# Shaping a minibinder against a Tardiphaga immunity protein domain

The target is a colicin D immunity protein domain-containing protein from Tardiphaga, possibly a single domain of it: MSDVSREYRDIIEDYLSEKMAIGDLVDVYLRKFKSDYRKIPAEEFYVLDEIFACLDCLTTDVDLIAEKPDFYLNESQLKDHLVKALARLS

The starting binder has 92 residues: RKARLRLASSEEEGEDTPVLKFLIRKADEDSPELFEEVAAYAAELLEEAEEEGLAVTISVTLDSDGDLTISVKGKEEAAEKILDKLREKFAQ

This is the structural model for those sequences.
């Protein structure tokens, strides 16, 4: 795993360890990823990019979830995706 | 408005293919229209790469903040050239 991807893994692990609130995870991860121009191996990039998409699709609006349940995520669904993503980065 | 488009050449990707990306930040209400313009130009760049036999993947993402992120997977020189063209046409 690259040093770049390790930085994102550490952020996600802080959230999963309850050291960081969900709102802070979203803010930190999304802003870091959008401004990150460092080269990343393609397989690692696709994992980090999927996490970005999941965080961007996070909502508490039950009407949006009901409208597009395969698109929008609640926090429980997000955690499942994060755990799987971390395993793929290993 | 969220949107995502991934355009890939028919060529096979290399084992050590890096990904480069670039952020276009537009603080206006026309982000979906800009997305369509960027996507159309990215499709032209992909066709050019296919004609040259280059294995390239171009992704364009419009996120919830209205920001456009472009990523290019490919041989470094080709990916940089593609990003430079996109940056030149759309970045401010």
């Amino acid at each position: 795993m690259s040093d770049v991807s390790r930085e994102y893994r550490d952020i996600i692990e802080d959230y999963l360890s309850e050291k960081m609130a969900i709102g802070d995870l979203v803010d930190v991860y999304l802003r870091k990823f959008k401004s990150d121009y460092r080269k990343i191996p393609a397989e690692e990039f696709y994992v980090l990019d999927e996490i970005f998409a999941c965080l961007d699709c996070l909502t508490t609006d039950v009407d949006l979830i009901a409208e597009k349940p395969d698109f929008y995520l609640n926090e429980s669904q997000l955690k499942d995706h994060l755990v799987k993503a971390l395993a793929r980065l290993s | 408005r969220k949107a995502r488009l991934r355009l890939a050449s028919s060529e096979e990707e290399g084992e050590d293919t890096p990904v480069l990306k670039f952020l276009i930040r537009k603080a206006d209400e026309d982000s979906p229209e800009l997305f369509e313009e960027v996507a159309a130009y990215a499709a032209e760049l992909l066709e050019e790469a296919e004609e040259e036999g280059l294995a390239v993947t171009i992704s364009v993402t419009l996120d919830s903040d209205g920001d456009l992120t472009i990523s290019v997977k490919g041989k470094e020189e080709a990916a940089e050239k593609i990003l430079d063209k996109l940056r030149e046409k759309f970045a401010q």

The site includes target helix residues F33, K34, A42, F45, Y46, D49, F52 and D56, and a loop running from D36 to P41. The binder faces it with its strands and their neighbouring loops. Every structure and binding effect here is a model's prediction, and none is an experimental finding. Each design is built on the best one so far, called the reference, and compared with it.

## The binder's strands and the target's loop

Q: Binder P18, in strand 2, rests against target K39. Is the P18V design predicted to be a stronger binder?

A: Yes, far stronger, and it becomes the reference. V18 still meets K39, while binder K2 and S71 lose some contact, so the contacts do not explain the gain. Valine may simply suit a strand better than proline, whose ring constrains the backbone.

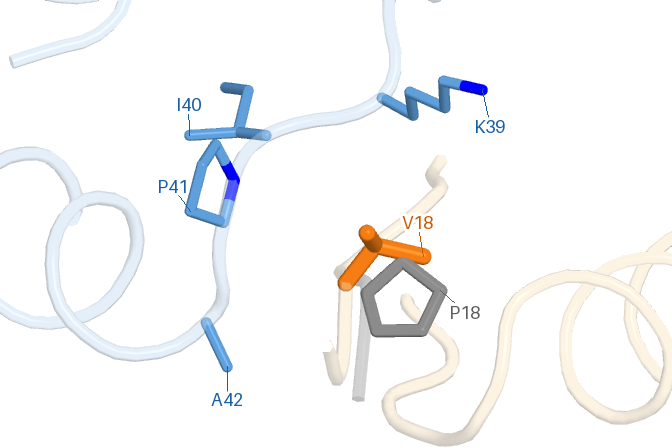
P18V beside target K39, I40, P41 and A42, with the old side chain gray, the new one orange and target residues blue. Here and below, any dashes link polar atoms that lie close in one sampled model; a bond that most other predictions lack is treated as absent in the text.

Q: Binder S71, in strand 4, only grazes target F45. Does the S71T design outperform the reference in predicted binding?

A: No, it underperforms by a wide margin. T71 packs against F45, but binder K21 loses its packing with target F33 and its hydrogen bond to the target's D36 backbone. The added methyl group may disturb the nearby lysine.

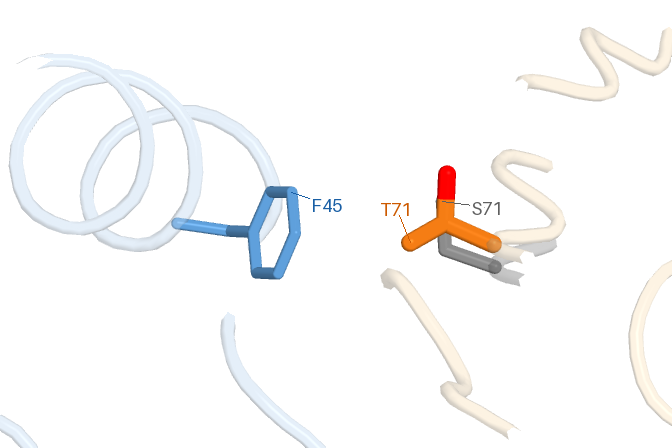
S71T with target F45.

Q: In strand 2, binder V18 touches target K39 and binder L23 touches target K34. Do V18K and L23I render the binder less effective?

A: Yes, it is predicted to be far less effective. K18 only brushes target I40, P41 and A42, while I23 lies against target K34 and Y37. A lysine near the positive K39 is a plausible liability, although the two changes cannot be separated.

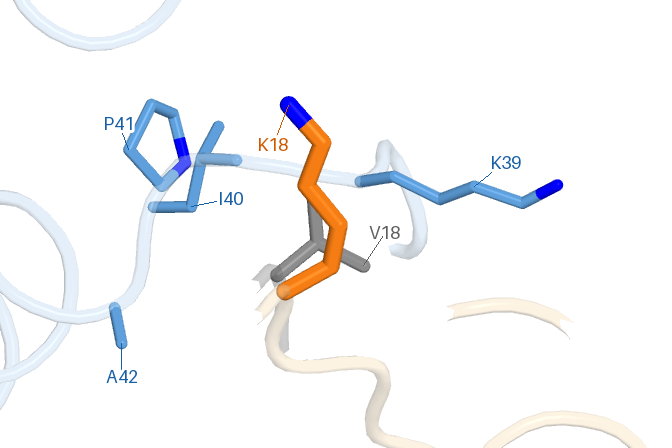
V18K near target K39, I40, P41 and A42.

Q: Binder V19, in strand 2, pairs its backbone with target I40 and sets its side chain against target A42 and F45. How would V19I change the interaction?

A: It would greatly weaken it, according to the model. I19 keeps the same contacts, so they offer no explanation. Perhaps the space is too snug for even one more carbon.

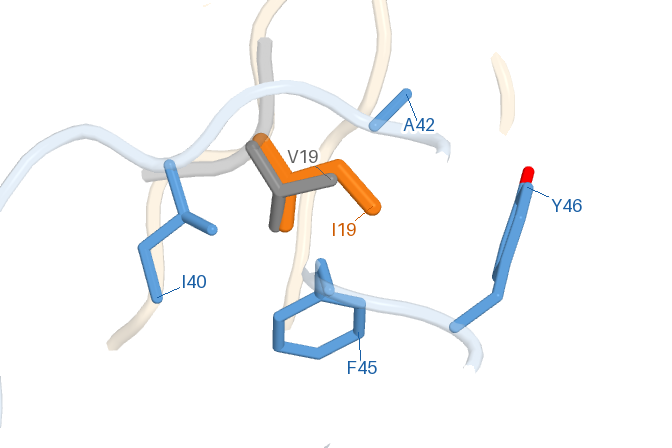
V19I among target I40, A42, F45 and Y46.

## Around target K34, F52 and D56

Q: Binder K2, in strand 1, forms a salt bridge with target D56. Binder D63, in strand 3, bridges to target K34, touches F52 and sits near the like-charged D56. Is the design with K2H and D63R a stronger binder?

A: No, it is predicted to be much weaker. H2 makes no lasting contact, R63 keeps only F52, and binder S64 loses its hydrogen bonds to D56. Giving up these salt bridges probably costs more than removing the acid near D56 saves.

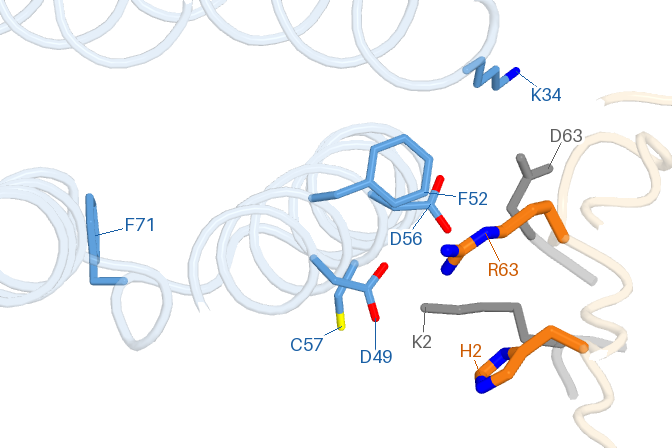
D63R and K2H with target K34, D49, F52, D56, C57 and F71.

Q: D63N keeps the shape of binder D63, the partner of target K34 and F52, but removes its charge. Does this design outperform the reference?

A: No, its predicted binding falls far short. N63 hardly reaches K34, and the backbone of binder S64 loses its hydrogen bond to target D56. With both arginine and asparagine designs faring poorly, the negative charge at position 63 seems important.

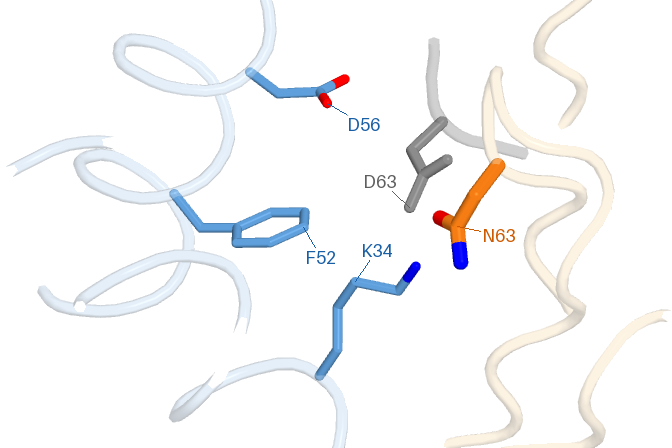
D63N beside target K34, F52 and D56.

## Along target K39 to A42

Q: Binder loop residue T17 shares a backbone hydrogen bond with target A42, and binder L20, in strand 2, leans on target K39. Do T17S and L20I make the binder less effective?

A: Yes, less effective in the prediction. Both positions keep their contacts, but binder V18 slips off K39 and binder L23 off target K34. Altered side-chain branching may shift the strand, with either change responsible.

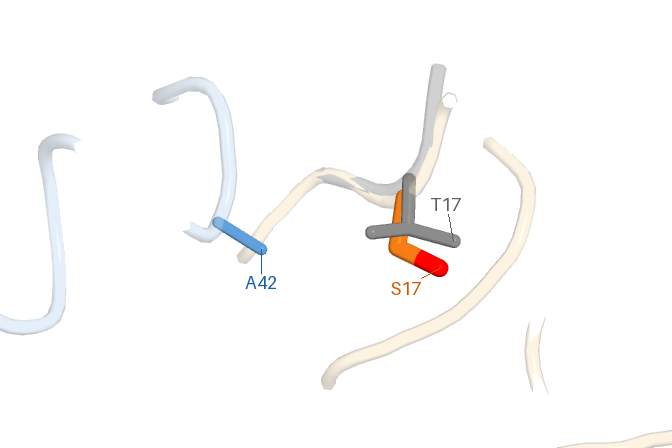
T17S next to target A42.

Q: Binder V19 holds the target's I40 backbone and touches A42 and F45. How would V19Y change the interaction?

A: It would sharply weaken the modelled interaction. Y19 keeps those contacts and adds target Y46, but binder V18 loses target K39. As with isoleucine, extra bulk may fit poorly, even when it touches more of the target.

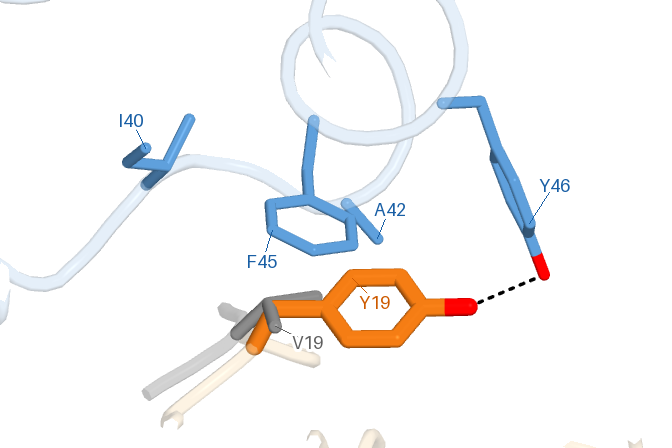
V19Y among target I40, A42, F45 and Y46.

## The rim of the interface

Q: Binder K2 bridges to target D56. Binder K73, in strand 4, touches target A42 and Y46 and hydrogen-bonds to the latter. Is the design with K2R and K73A a stronger binder?

A: Yes, it is predicted to be stronger, and both changes pass into the reference. R2 lies against target C57, while A73 scarcely meets Y46. Binder E13 now hydrogen-bonds to Y46, and binder T17 and S71 settle against target A42 and F45. Removing the long K73 may let neighbours approach, but neither change is tested alone.

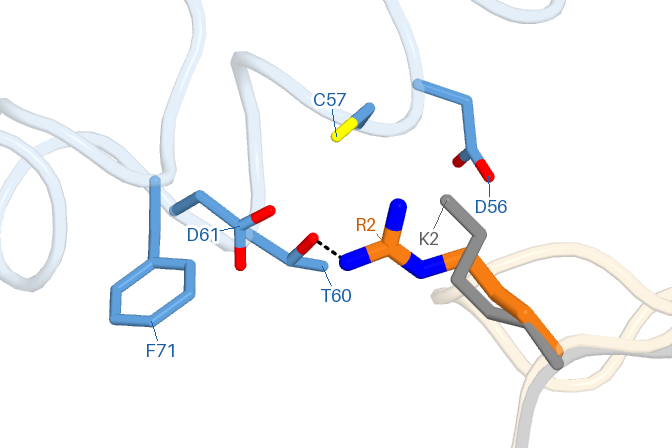
K2R with target D56, C57, T60, D61 and F71.

Q: Binder D67, in strand 4, forms a salt bridge with target K34, and binder E76, in helix 2, forms one with target K39. Does the design with D67E and E76D outperform the reference?

A: No, it is predicted to underperform. The bridges survive and binder E80 gains one with K39, so the contacts leave the loss unexplained. Side-chain length may matter as well as charge.

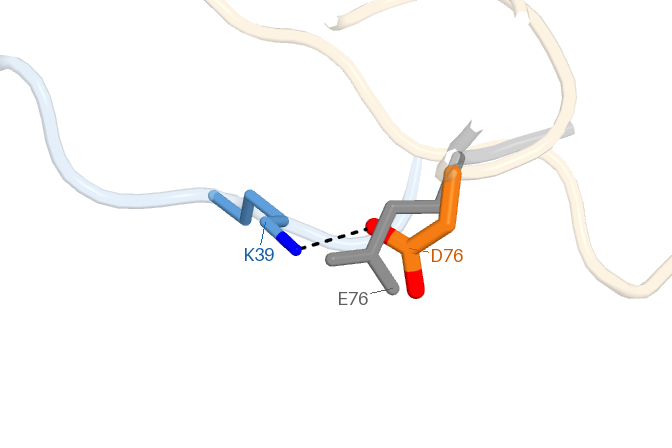
E76D beside target K39.

Q: Binder T17 meets target A42 through packing and a backbone hydrogen bond, and binder L23 touches target K34 and Y37. Do T17A and L23A render the binder less effective?

A: No, it is predicted to be about equally effective, and the reference stays. A17 keeps the backbone bond and A23 still touches K34. The lost packing with A42 and Y37 appears dispensable.

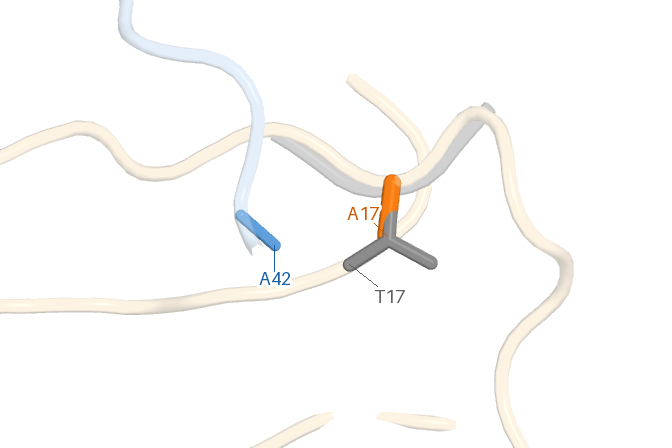
T17A next to target A42.

Q: Binder E13, in a loop, hydrogen-bonds to target Y46. How would E13I change the interaction?

A: It is expected to weaken it. I13 finds no stable partner, although binder R2 gains contacts with target D56 and F71. The likely cost is the bond to the tyrosine, which a hydrocarbon side chain cannot make.

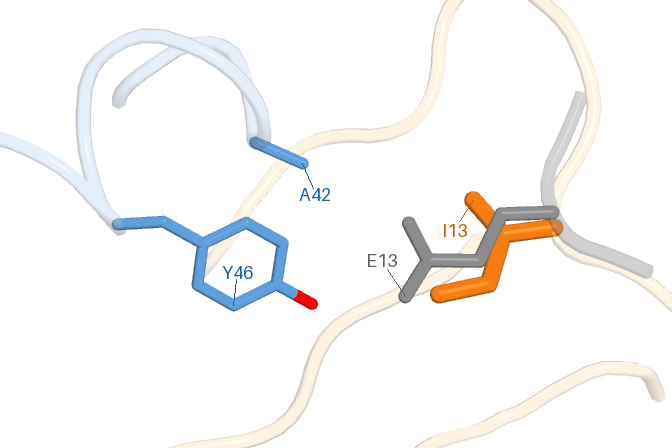
E13I near target A42 and Y46.

Q: Binder R2 touches target C57, and binder loop residue D65 bridges to target K34. Is the design with R2Q and D65A a stronger binder?

A: No, it is predicted to bind about as well, and neither change is kept. Q2 hydrogen-bonds to target D56, while A65 only skims K34. Binder D63 and D67 may supply enough charge there, or the two changes may offset each other.

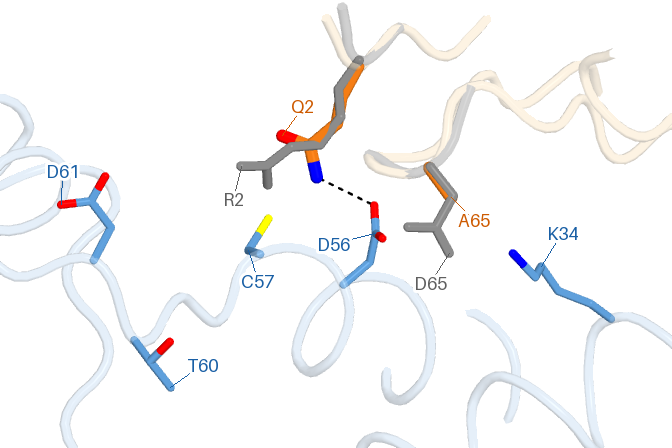
R2Q and D65A with target K34, D56, C57, T60 and D61.

## Around target F33, K34 and Y37

Q: Binder F22, in strand 2, rests on target Y37, and binder D67 bridges to target K34. Does the design with F22M and D67H outperform the reference?

A: No, it underperforms in modelled binding. M22 keeps little contact with Y37, H67 has no consistent partner, and binder K21 leaves target F33 for Y37. Losing the aromatic packing, the salt bridge or both could be responsible.

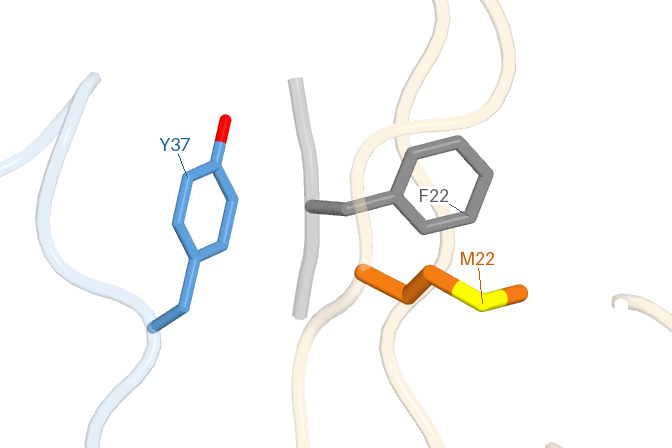
F22M beside target Y37.

Q: Binder K21, in strand 2, hydrogen-bonds to the target backbone at F33 and D36 and packs against F33 and F45. Binder E76 bridges to target K39. Do K21Y and E76F make the binder less effective?

A: Yes, far less effective by prediction. Y21 touches target F33, K34 and F45 without the hydrogen bonds, and F76 touches K39 without the bridge. Binder F22 and L23 also lose target Y37. The rings apparently fail to repay the polar contacts they replace.

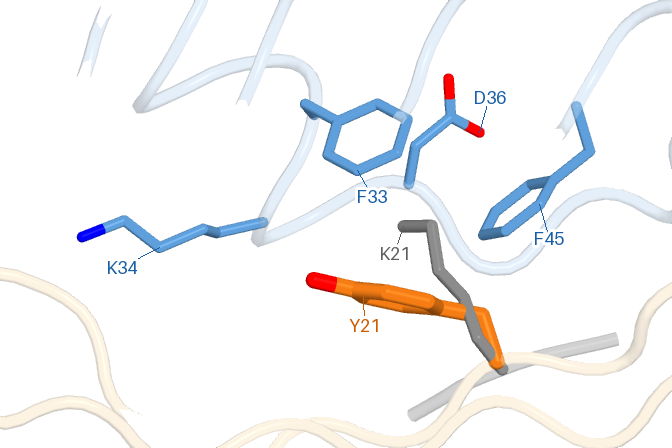
K21Y among target F33, K34, D36 and F45.

Q: Binder V18 touches target K39, while binder K21 reaches target F33, D36 and F45. How would V18E and K21V change the interaction?

A: They would weaken it greatly, the model predicts. E18 lies against target K39 and I40 but forms no salt bridge, and V21 retains only F45. Valine may be too short to reach F33, and position 18 may tolerate neither charge, though both suggestions rest on paired changes.

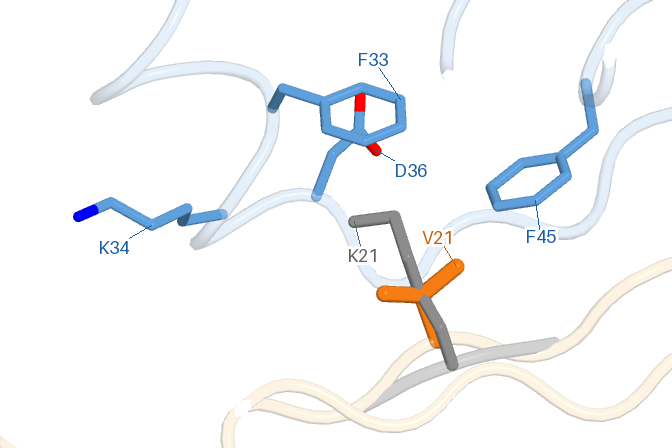
K21V with target F33, K34, D36 and F45.

Q: Binder K21 bonds to the target backbone at F33 and D36, and binder L23 touches target K34 and Y37. Is the design with K21P and L23A a stronger binder?

A: No, it is predicted to be weaker. P21 touches only Y37, and A23 is almost clear of K34. Since L23A is tolerated alongside T17A, suspicion falls on proline, which gives up the lysine's contacts and generally suits strands poorly.

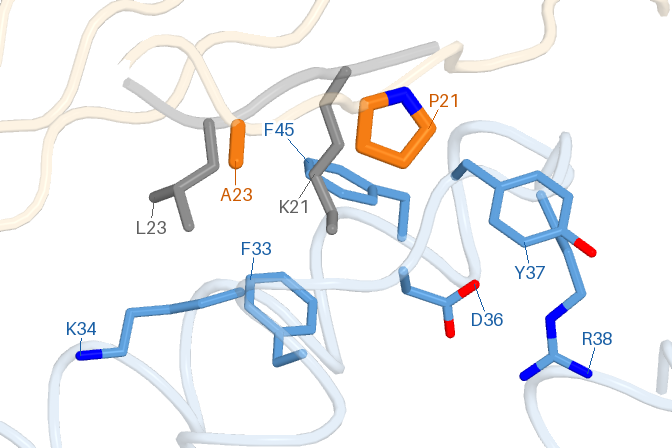
K21P and L23A with target F33, K34, D36, Y37, R38 and F45.

Q: Binder K21 contacts target F33, D36 and F45, while binder T69, in strand 4, has no regular partner on the target. Does the design with K21L and T69L outperform the reference?

A: Yes, it outperforms in predicted binding and becomes the reference. Both leucines pack against target F33 and K34, and L69 also reaches target F52. Together they may form a nonpolar patch that outweighs the lost hydrogen bonds and the loss of target Y37 by binder F22 and L23. Neither change can be credited alone.

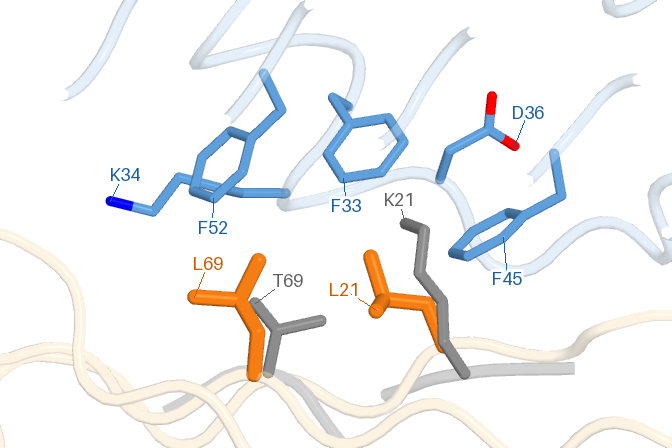
K21L and T69L with target F33, K34, D36, F45 and F52.

## The whole interface

The best design carries P18V, K2R, K73A, K21L and T69L. Its interface is modelled with confidence, and it is predicted to bind far better than the starting binder.

Its sequence is: RRARLRLASSEEEGEDTVVLLFLIRKADEDSPELFEEVAAYAAELLEEAEEEGLAVTISVTLDSDGDLLISVAGKEEAAEKILDKLREKFAQ

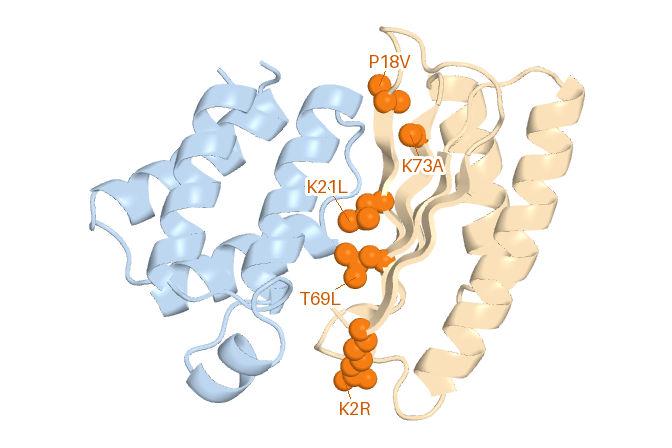
The final complex, with the target pale blue, the binder pale orange and side chains that differ from the start as orange spheres.

The predictions favor a binder whose backbone at positions 17 and 19 pairs with target A42 and I40, with compact valines at 18 and 19. They favor leucines at binder 21 and 69 together, covering target F33, K34 and F52, and a small serine at binder 71 beside target F45. Alanine at binder 73 is favored in combination with arginine at 2.

Around this centre, they favor acidic binder residues: D63 most clearly, facing target K34, and E13 facing target Y46. Paired changes also support keeping binder D67 and E76 opposite target K34 and K39. The side chains at binder 17, 23 and 65 appear more forgiving.

The predictions argue against extra bulk at binder 19 or 71, loss of the charge at 63, proline at 18 or 21, and possibly any charge at 18. An added contact is a poor guide on its own, since several designs gain one while the modelled binding weakens.